Researcher: What surface does the binder cover on this target, an NTF2 fold immunity protein from Iodobacter?

The target sequence is: MDKEFMTAFLSEMLDWEDWFDNIRKSESYKNDVSNQSSSKAEAKEKAKAIIDKYLSIKAISKNGEAFLAVLPTARPRYFSQEIVTIEEDGKKIKVITRNTKSPKARIMYVLLKGESGLKINEIYSSYADQEWDKKSSL

The starting design, an 86-residue minibinder, is: QSELEKENEKFEKELKKPKNDEEFRKFFKKEFEKLRKQAKDKELRKYIEEQKEEVDDYDFNDKELVMSVSQRVKKARKFVIADKKQ

A model of the two together, with the target as the first chain:
Amino acid sequence: MDKEFMTAFLSEMLDWEDWFDNIRKSESYKNDVSNQSSSKAEAKEKAKAIIDKYLSIKAISKNGEAFLAVLPTARPRYFSQEIVTIEEDGKKIKVITRNTKSPKARIMYVLLKGESGLKINEIYSSYADQEWDKKSSL
Amino acid sequence: QSELEKENEKFEKELKKPKNDEEFRKFFKKEFEKLRKQAKDKELRKYIEEQKEEVDDYDFNDKELVMSVSQRVKKARKFVIADKKQ
């Protein structure tokens, strides 16, 4: 259930990231300001729907809003992540991933169990075994 | 103030100077090349080279895209600084 939750989140965000980055590279996007504006509005709306589904109210405020303000995409895809460990500690679940194309880049998602299900509550990153830093975006 | 914070502040100051798509393209390619030269790890150098090459695929009149690629530079810098500590 916690693995399925995280896999779904990562898959939906990866699909969004891939879709929007391909739009940003398209000739129709680059050549038409109206297409840029409408595509960005659609990208924001789709990303917001995923964020609202998977993030806690705290994480929406701390991470989600910053993500929506920029609509970042990356290469290799940031959301191309594989789950490395899952550790449960009471109502908290720590899910550690690594990027499939940059394996020293790791993310920790801290999930909270609630009556209505799981939510991502905190997000941290690490590179090359450094200390975990709290992320300001997704 | 950490090395990362100091370098990001310099980057943010320089980020204000480009005025059009071609200037942003040249700026981002230069920033990635500086970082690539600092990276010791082979895989990290390859990662940064790919970031630099992908800059050619974008239109930097798009403000959100400028911000998105700026985040890629900052992420690469974080990786390079971590790489130096290895």

Modeller: It covers charged helical residues, including Arg24, Lys25 and Lys40, the stretch from Val70 to Pro76, and a patch around Tyr127. All structures and outcomes here are computed predictions, with no experimental check.

Researcher: What does F79Q do, in the binder's fourth helix?

Modeller: The score is essentially unchanged, so Phe79 stays. Glutamine rests against the target's Tyr127 as phenylalanine does, suggesting that this contact needs no aromatic partner.

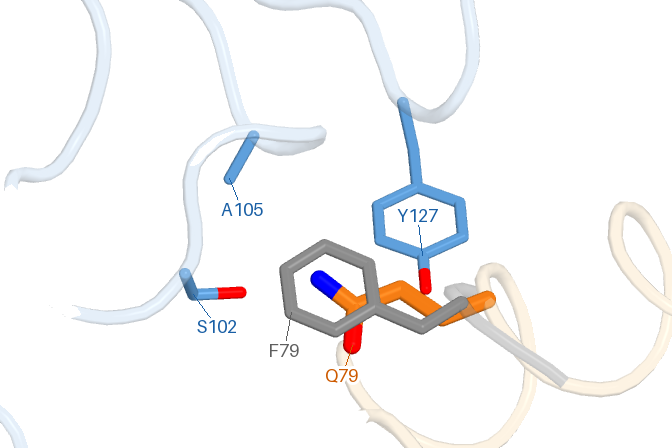
F79Q near the target's Ser102, Ala105 and Tyr127, with the old side chain gray, the new one orange and target residues blue. Dashes in these pictures mark polar contacts in a single prediction; the discussion ignores those that don't recur across predictions.

Researcher: And Q86L, at the binder's C-terminus?

Modeller: It performs about equally in silico and is not kept. Leucine still touches the target's Ala128 but cannot make glutamine's hydrogen bond to that backbone. New contacts elsewhere bring no net benefit.

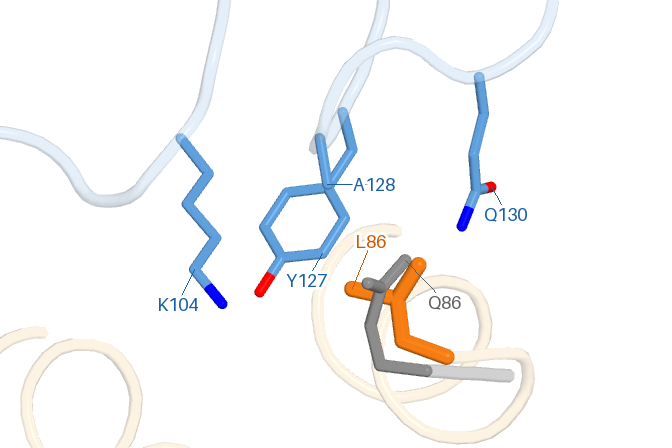
Q86L with the target's Lys104, Tyr127, Ala128 and Gln130.

Researcher: What about D41H, in a binder loop?

Modeller: This mutant is more likely to bind, by the model, and becomes the best design so far. Asp41 forms a salt bridge with the target's Lys104, whereas histidine has no stable partner on the target. The contacts do not explain the gain.

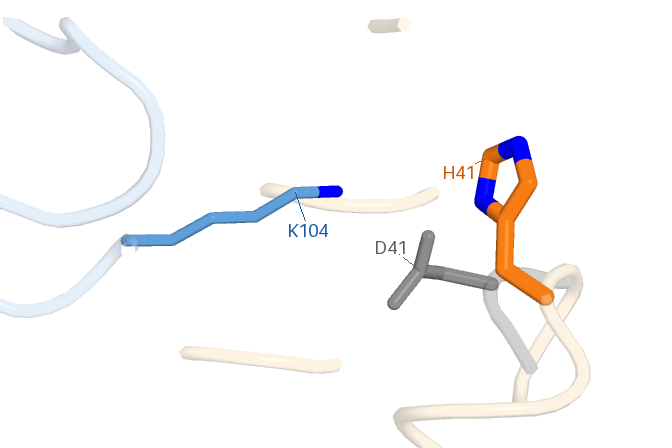
D41H beside the target's Lys104.

Researcher: How do E64D and F79Y fare together in the fourth helix?

Modeller: They underperform badly in silico. Tyr79 preserves the contact with the target's Tyr127. Asp64 still pairs with the target's Lys40 but, being shorter, misses Val70, and the binder's Tyr58 and Asp62 lose packing too. Shortening may be the problem, though this mutant cannot separate the substitutions.

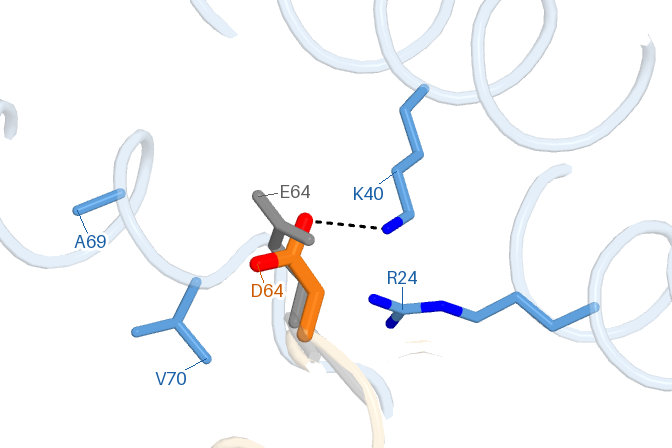
E64D with the target's Arg24, Lys40, Ala69 and Val70.

Researcher: What happens with S68N, in the same helix?

Modeller: It is superior by the score and is carried forward. Like serine, asparagine lies against the target's Pro72 and hydrogen-bonds to the Thr73 backbone. Its longer amide also reaches the target's Arg24. That added hydrogen bond plausibly helps, even though the binder's Tyr58 and Arg72 lose contacts with the target's Asp21.

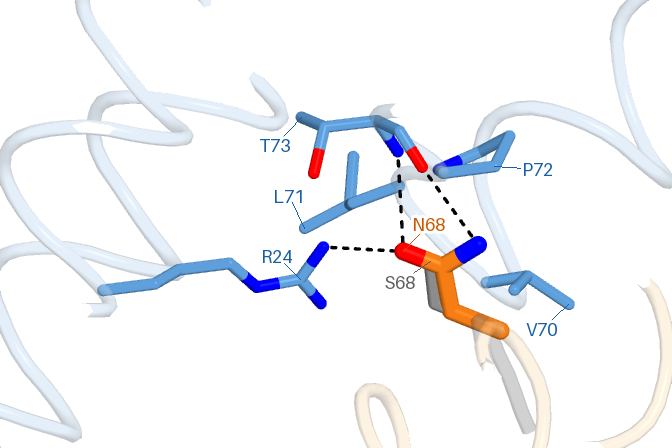
S68N with the target's Arg24, Val70, Leu71, Pro72 and Thr73.

Researcher: And E54I, in the third helix, with E64L?

Modeller: By the model, that mutant is less likely to bind. Ile54 still touches the target's Arg75, and Leu64 its Lys40 and Val70, but the glutamates' salt bridges to Lys25 and Lys40 disappear. Hydrophobic side chains seem a poor exchange beside these lysines, although either substitution could be responsible.

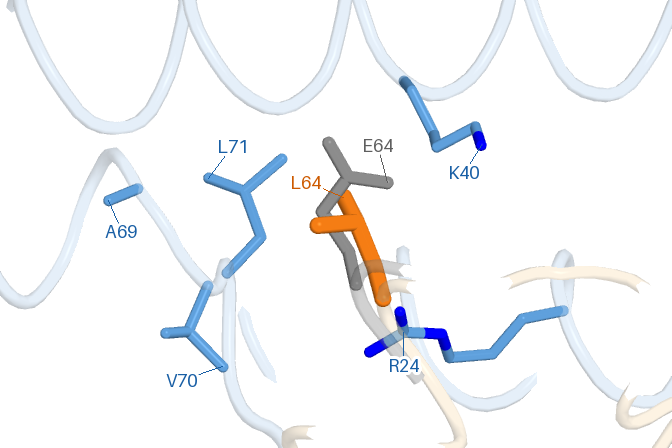
E64L with the target's Arg24, Lys40, Ala69, Val70 and Leu71.

Researcher: What about R72Y, in the fourth helix?

Modeller: It is far inferior by the score. Arg72 hydrogen-bonds to the backbone and side chain of the target's Thr73, while tyrosine merely leans on Ala74. The binder's Asn68 also loses its bond to Arg24. This loop probably needs arginine's flexible reach and hydrogen bond donors.

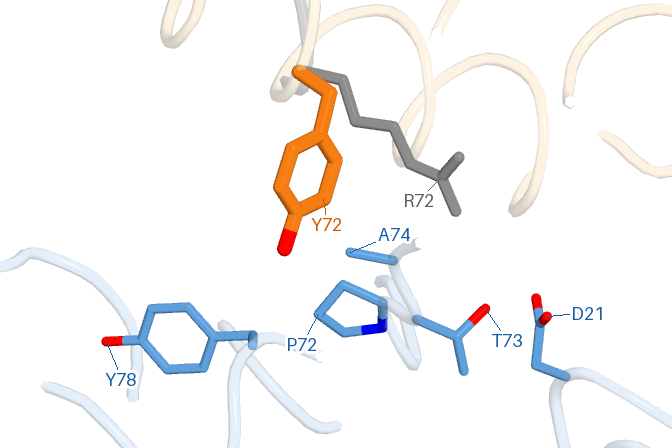
R72Y with the target's Asp21, Pro72, Thr73, Ala74 and Tyr78.

Researcher: How does E64M fare alone?

Modeller: It underperforms in silico. Methionine keeps the packing against the target's Lys40 and Val70 and adds Leu71, but gives up the Lys40 salt bridge. Extra hydrophobic contact apparently cannot replace that charge pair.

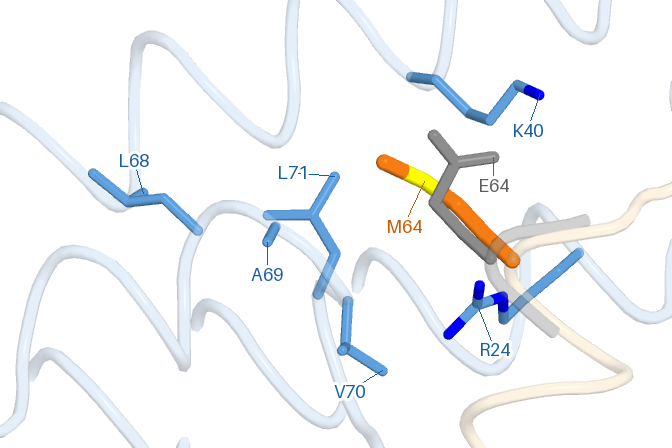
E64M with the target's Arg24, Lys40, Leu68, Ala69, Val70 and Leu71.

Researcher: And D57P, at the end of the third helix?

Modeller: The model makes it less likely to bind. Proline retains aspartate's contact with the target's Lys25 and its backbone hydrogen bond to Lys30, so local contacts offer no explanation. Its rigid ring may strain the helix end.

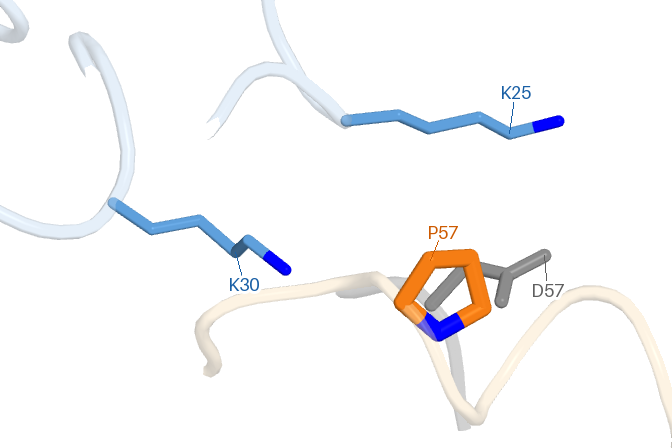
D57P beside the target's Lys25 and Lys30.

Researcher: What if E43V, early in that helix, accompanies E64D?

Modeller: The result is much inferior by the score. Val43 reaches the target's Pro103, where glutamate has no lasting contact. Asp64 again keeps Lys40 and loses Val70, while the binder's Tyr58 and Asn68 lose contacts with Arg24. Both mutants containing E64D suffer heavily, which implicates it without isolating it.

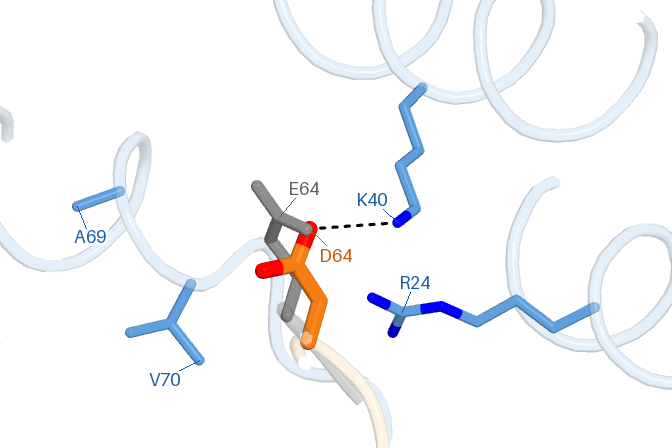
E64D with the target's Arg24, Lys40, Ala69 and Val70.

Researcher: What does E43K do?

Modeller: It is about as likely to bind, by the model, so Glu43 remains. Neither side chain engages the target consistently, which may be why reversing the charge matters little.

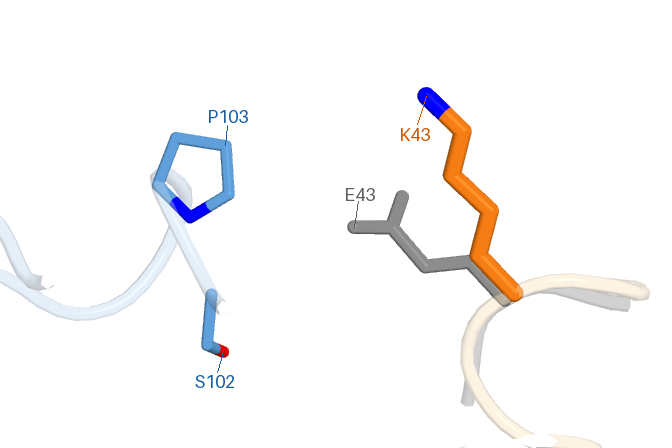
E43K near the target's Ser102 and Pro103.

Researcher: How about E54D with D57K?

Modeller: This pair outperforms the best design so far in silico, and both substitutions are kept. Asp54 maintains the salt bridge to the target's Lys25 and adds one to Arg75, which the binder's Glu50 and Glu53 now also engage. Lys57 preserves the Lys25 and Lys30 contacts. Gathering acids around Arg75 may outweigh having Lys57 near that arginine and Asp54 near the target's Asp21, but neither substitution can be credited alone.

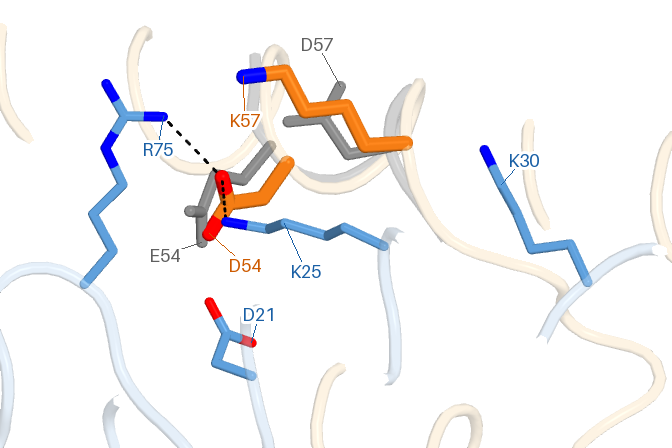
E54D and D57K with the target's Asp21, Lys25, Lys30 and Arg75.

Researcher: And F79Y by itself?

Modeller: The score barely moves, and Phe79 stays. Either ring sits against the target's Tyr127. Although the background differs, this further points to E64D as the liability in their earlier pairing.

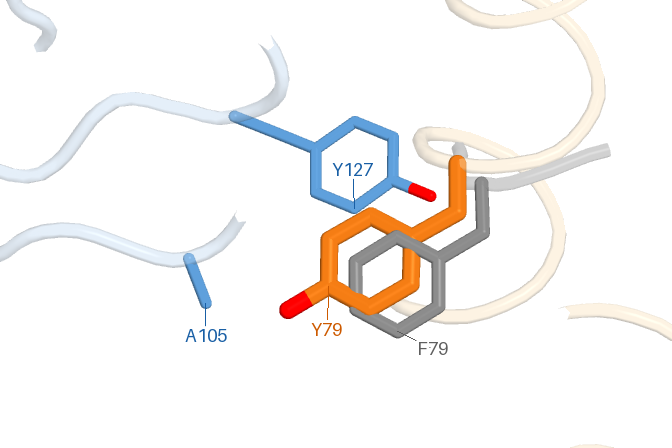
F79Y near the target's Ala105 and Tyr127.

Researcher: What about Y47Q, in the third helix?

Modeller: It is far less likely to bind, by the model. Tyr47 rests against the target's Pro76, a favorable pairing of rings that may help seat the helix. The mutant cannot be placed reliably, so its contacts are unknown.

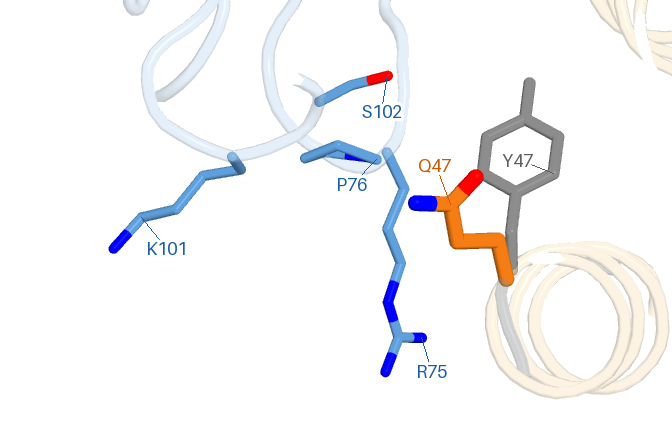
Y47Q overlaid on the earlier design's pose, with the target's Arg75, Pro76, Lys101 and Ser102.

Researcher: And Y47Q together with K75E, in the binder's fourth helix?

Modeller: That combination roughly matches the best design so far in silico and is not adopted. Gln47 touches the target's Pro76 and hydrogen-bonds to Ser102, while the binder's Gln51 loses its bond to the target's Arg75 backbone. K75E appears to compensate for Y47Q, though contacts do not show how: both lysine and glutamate only graze the target's Tyr78.

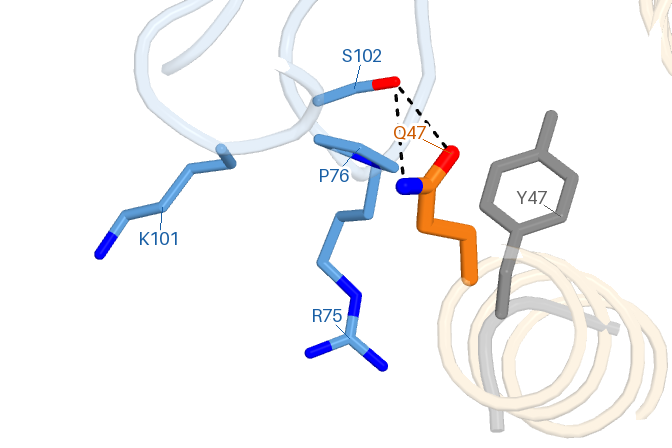
Y47Q with the target's Arg75, Pro76, Lys101 and Ser102.

Researcher: What does E50L do, in the third helix?

Modeller: By the score it is a near tie, so Glu50 stays. Leucine keeps glutamate's contact with the target's Arg75 and adds Pro76, suggesting that charge is optional here.

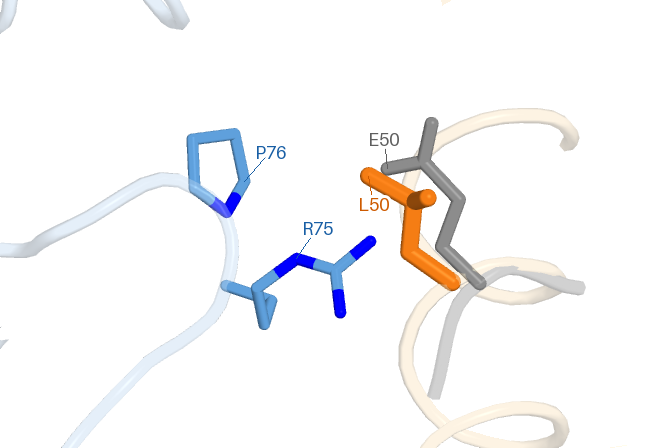
E50L beside the target's Arg75 and Pro76.

Researcher: And its neighbor, Q51K?

Modeller: It underperforms severely in silico, and its placement is too uncertain to read contacts. Gln51 hydrogen-bonds to the backbone of the target's Arg75. Lysine may fit that spot poorly and would bring positive charge close to the arginine.

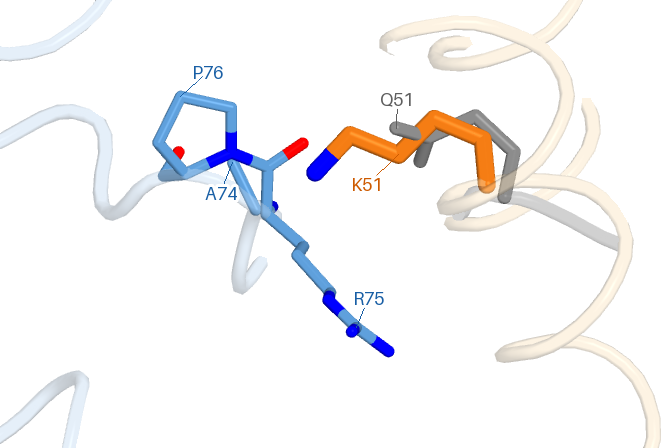
Q51K overlaid on the earlier design's pose, with the target's Ala74, Arg75 and Pro76.

Researcher: How does D59S, in a binder loop, fare with F79Y?

Modeller: The model finds it about equally likely to bind, and neither is kept. Ser59 still touches the target's Lys30 but loses aspartate's hydrogen bond to Gln36. The binder's Asn61 picks up Gln36, perhaps compensating, and Tyr79 stays against the target's Tyr127.

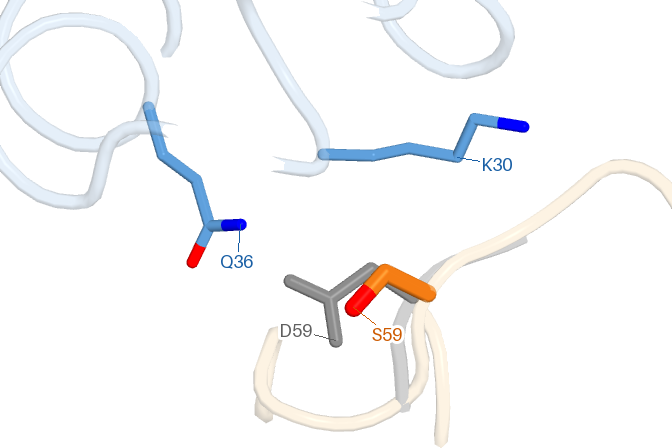
D59S beside the target's Lys30 and Gln36.

Researcher: What about N20T, in another loop, with Y47Q?

Modeller: It is greatly inferior by the score, with no dependable binding pose. Asn20 has no persistent target contact, whereas Tyr47 meets the target's Pro76. The result resembles Y47Q alone, so N20T shows no sign of compensating.

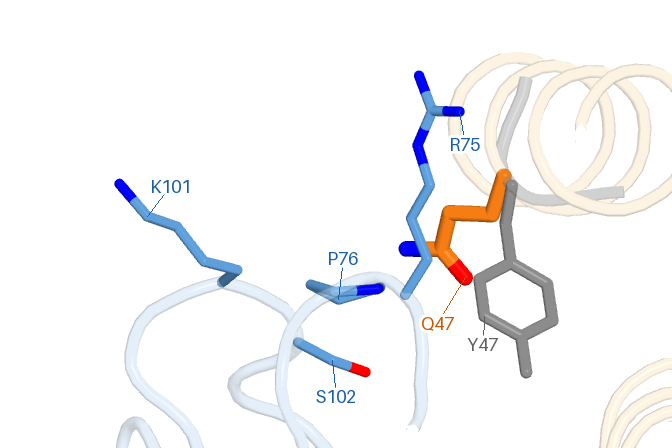
Y47Q overlaid on the earlier design's pose, with the target's Arg75, Pro76, Lys101 and Ser102.

Researcher: Which design is best overall?

Modeller: The one carrying D41H, E54D, D57K and S68N. It is far superior to the start by the score, with a confidently predicted interface.

Its sequence is: QSELEKENEKFEKELKKPKNDEEFRKFFKKEFEKLRKQAKHKELRKYIEEQKEDVDKYDFNDKELVMNVSQRVKKARKFVIADKKQ

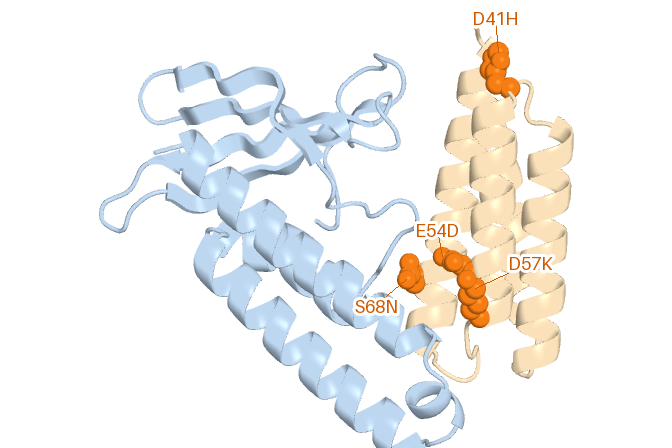
The final complex, with the target pale blue, the binder pale orange and side chains that differ from the start as orange spheres.

Researcher: What does this target want from a binder?

Modeller: The predictions favor polar side chains that hold the target's loop from Pro72 to Pro76. On the binder, Asn68 links Thr73 with Arg24, Arg72 bonds to the Thr73 backbone, and Gln51 to the Arg75 backbone. Tyr47 covers Pro76, with glutamine tolerated there only alongside K75E.

They also favor acids facing the target's basic residues: Asp54, in combination with Lys57, beside Lys25 and Arg75, and Glu64, which seems to need both its charge for Lys40 and its length for Val70. Binder position 41 does better with histidine than with its salt-bridging aspartate, while 43, 50, 59, 79 and 86 tolerate some change. The predictions argue against shortening or neutralizing Glu64, and against tyrosine at 72, lysine at 51 or proline at 57.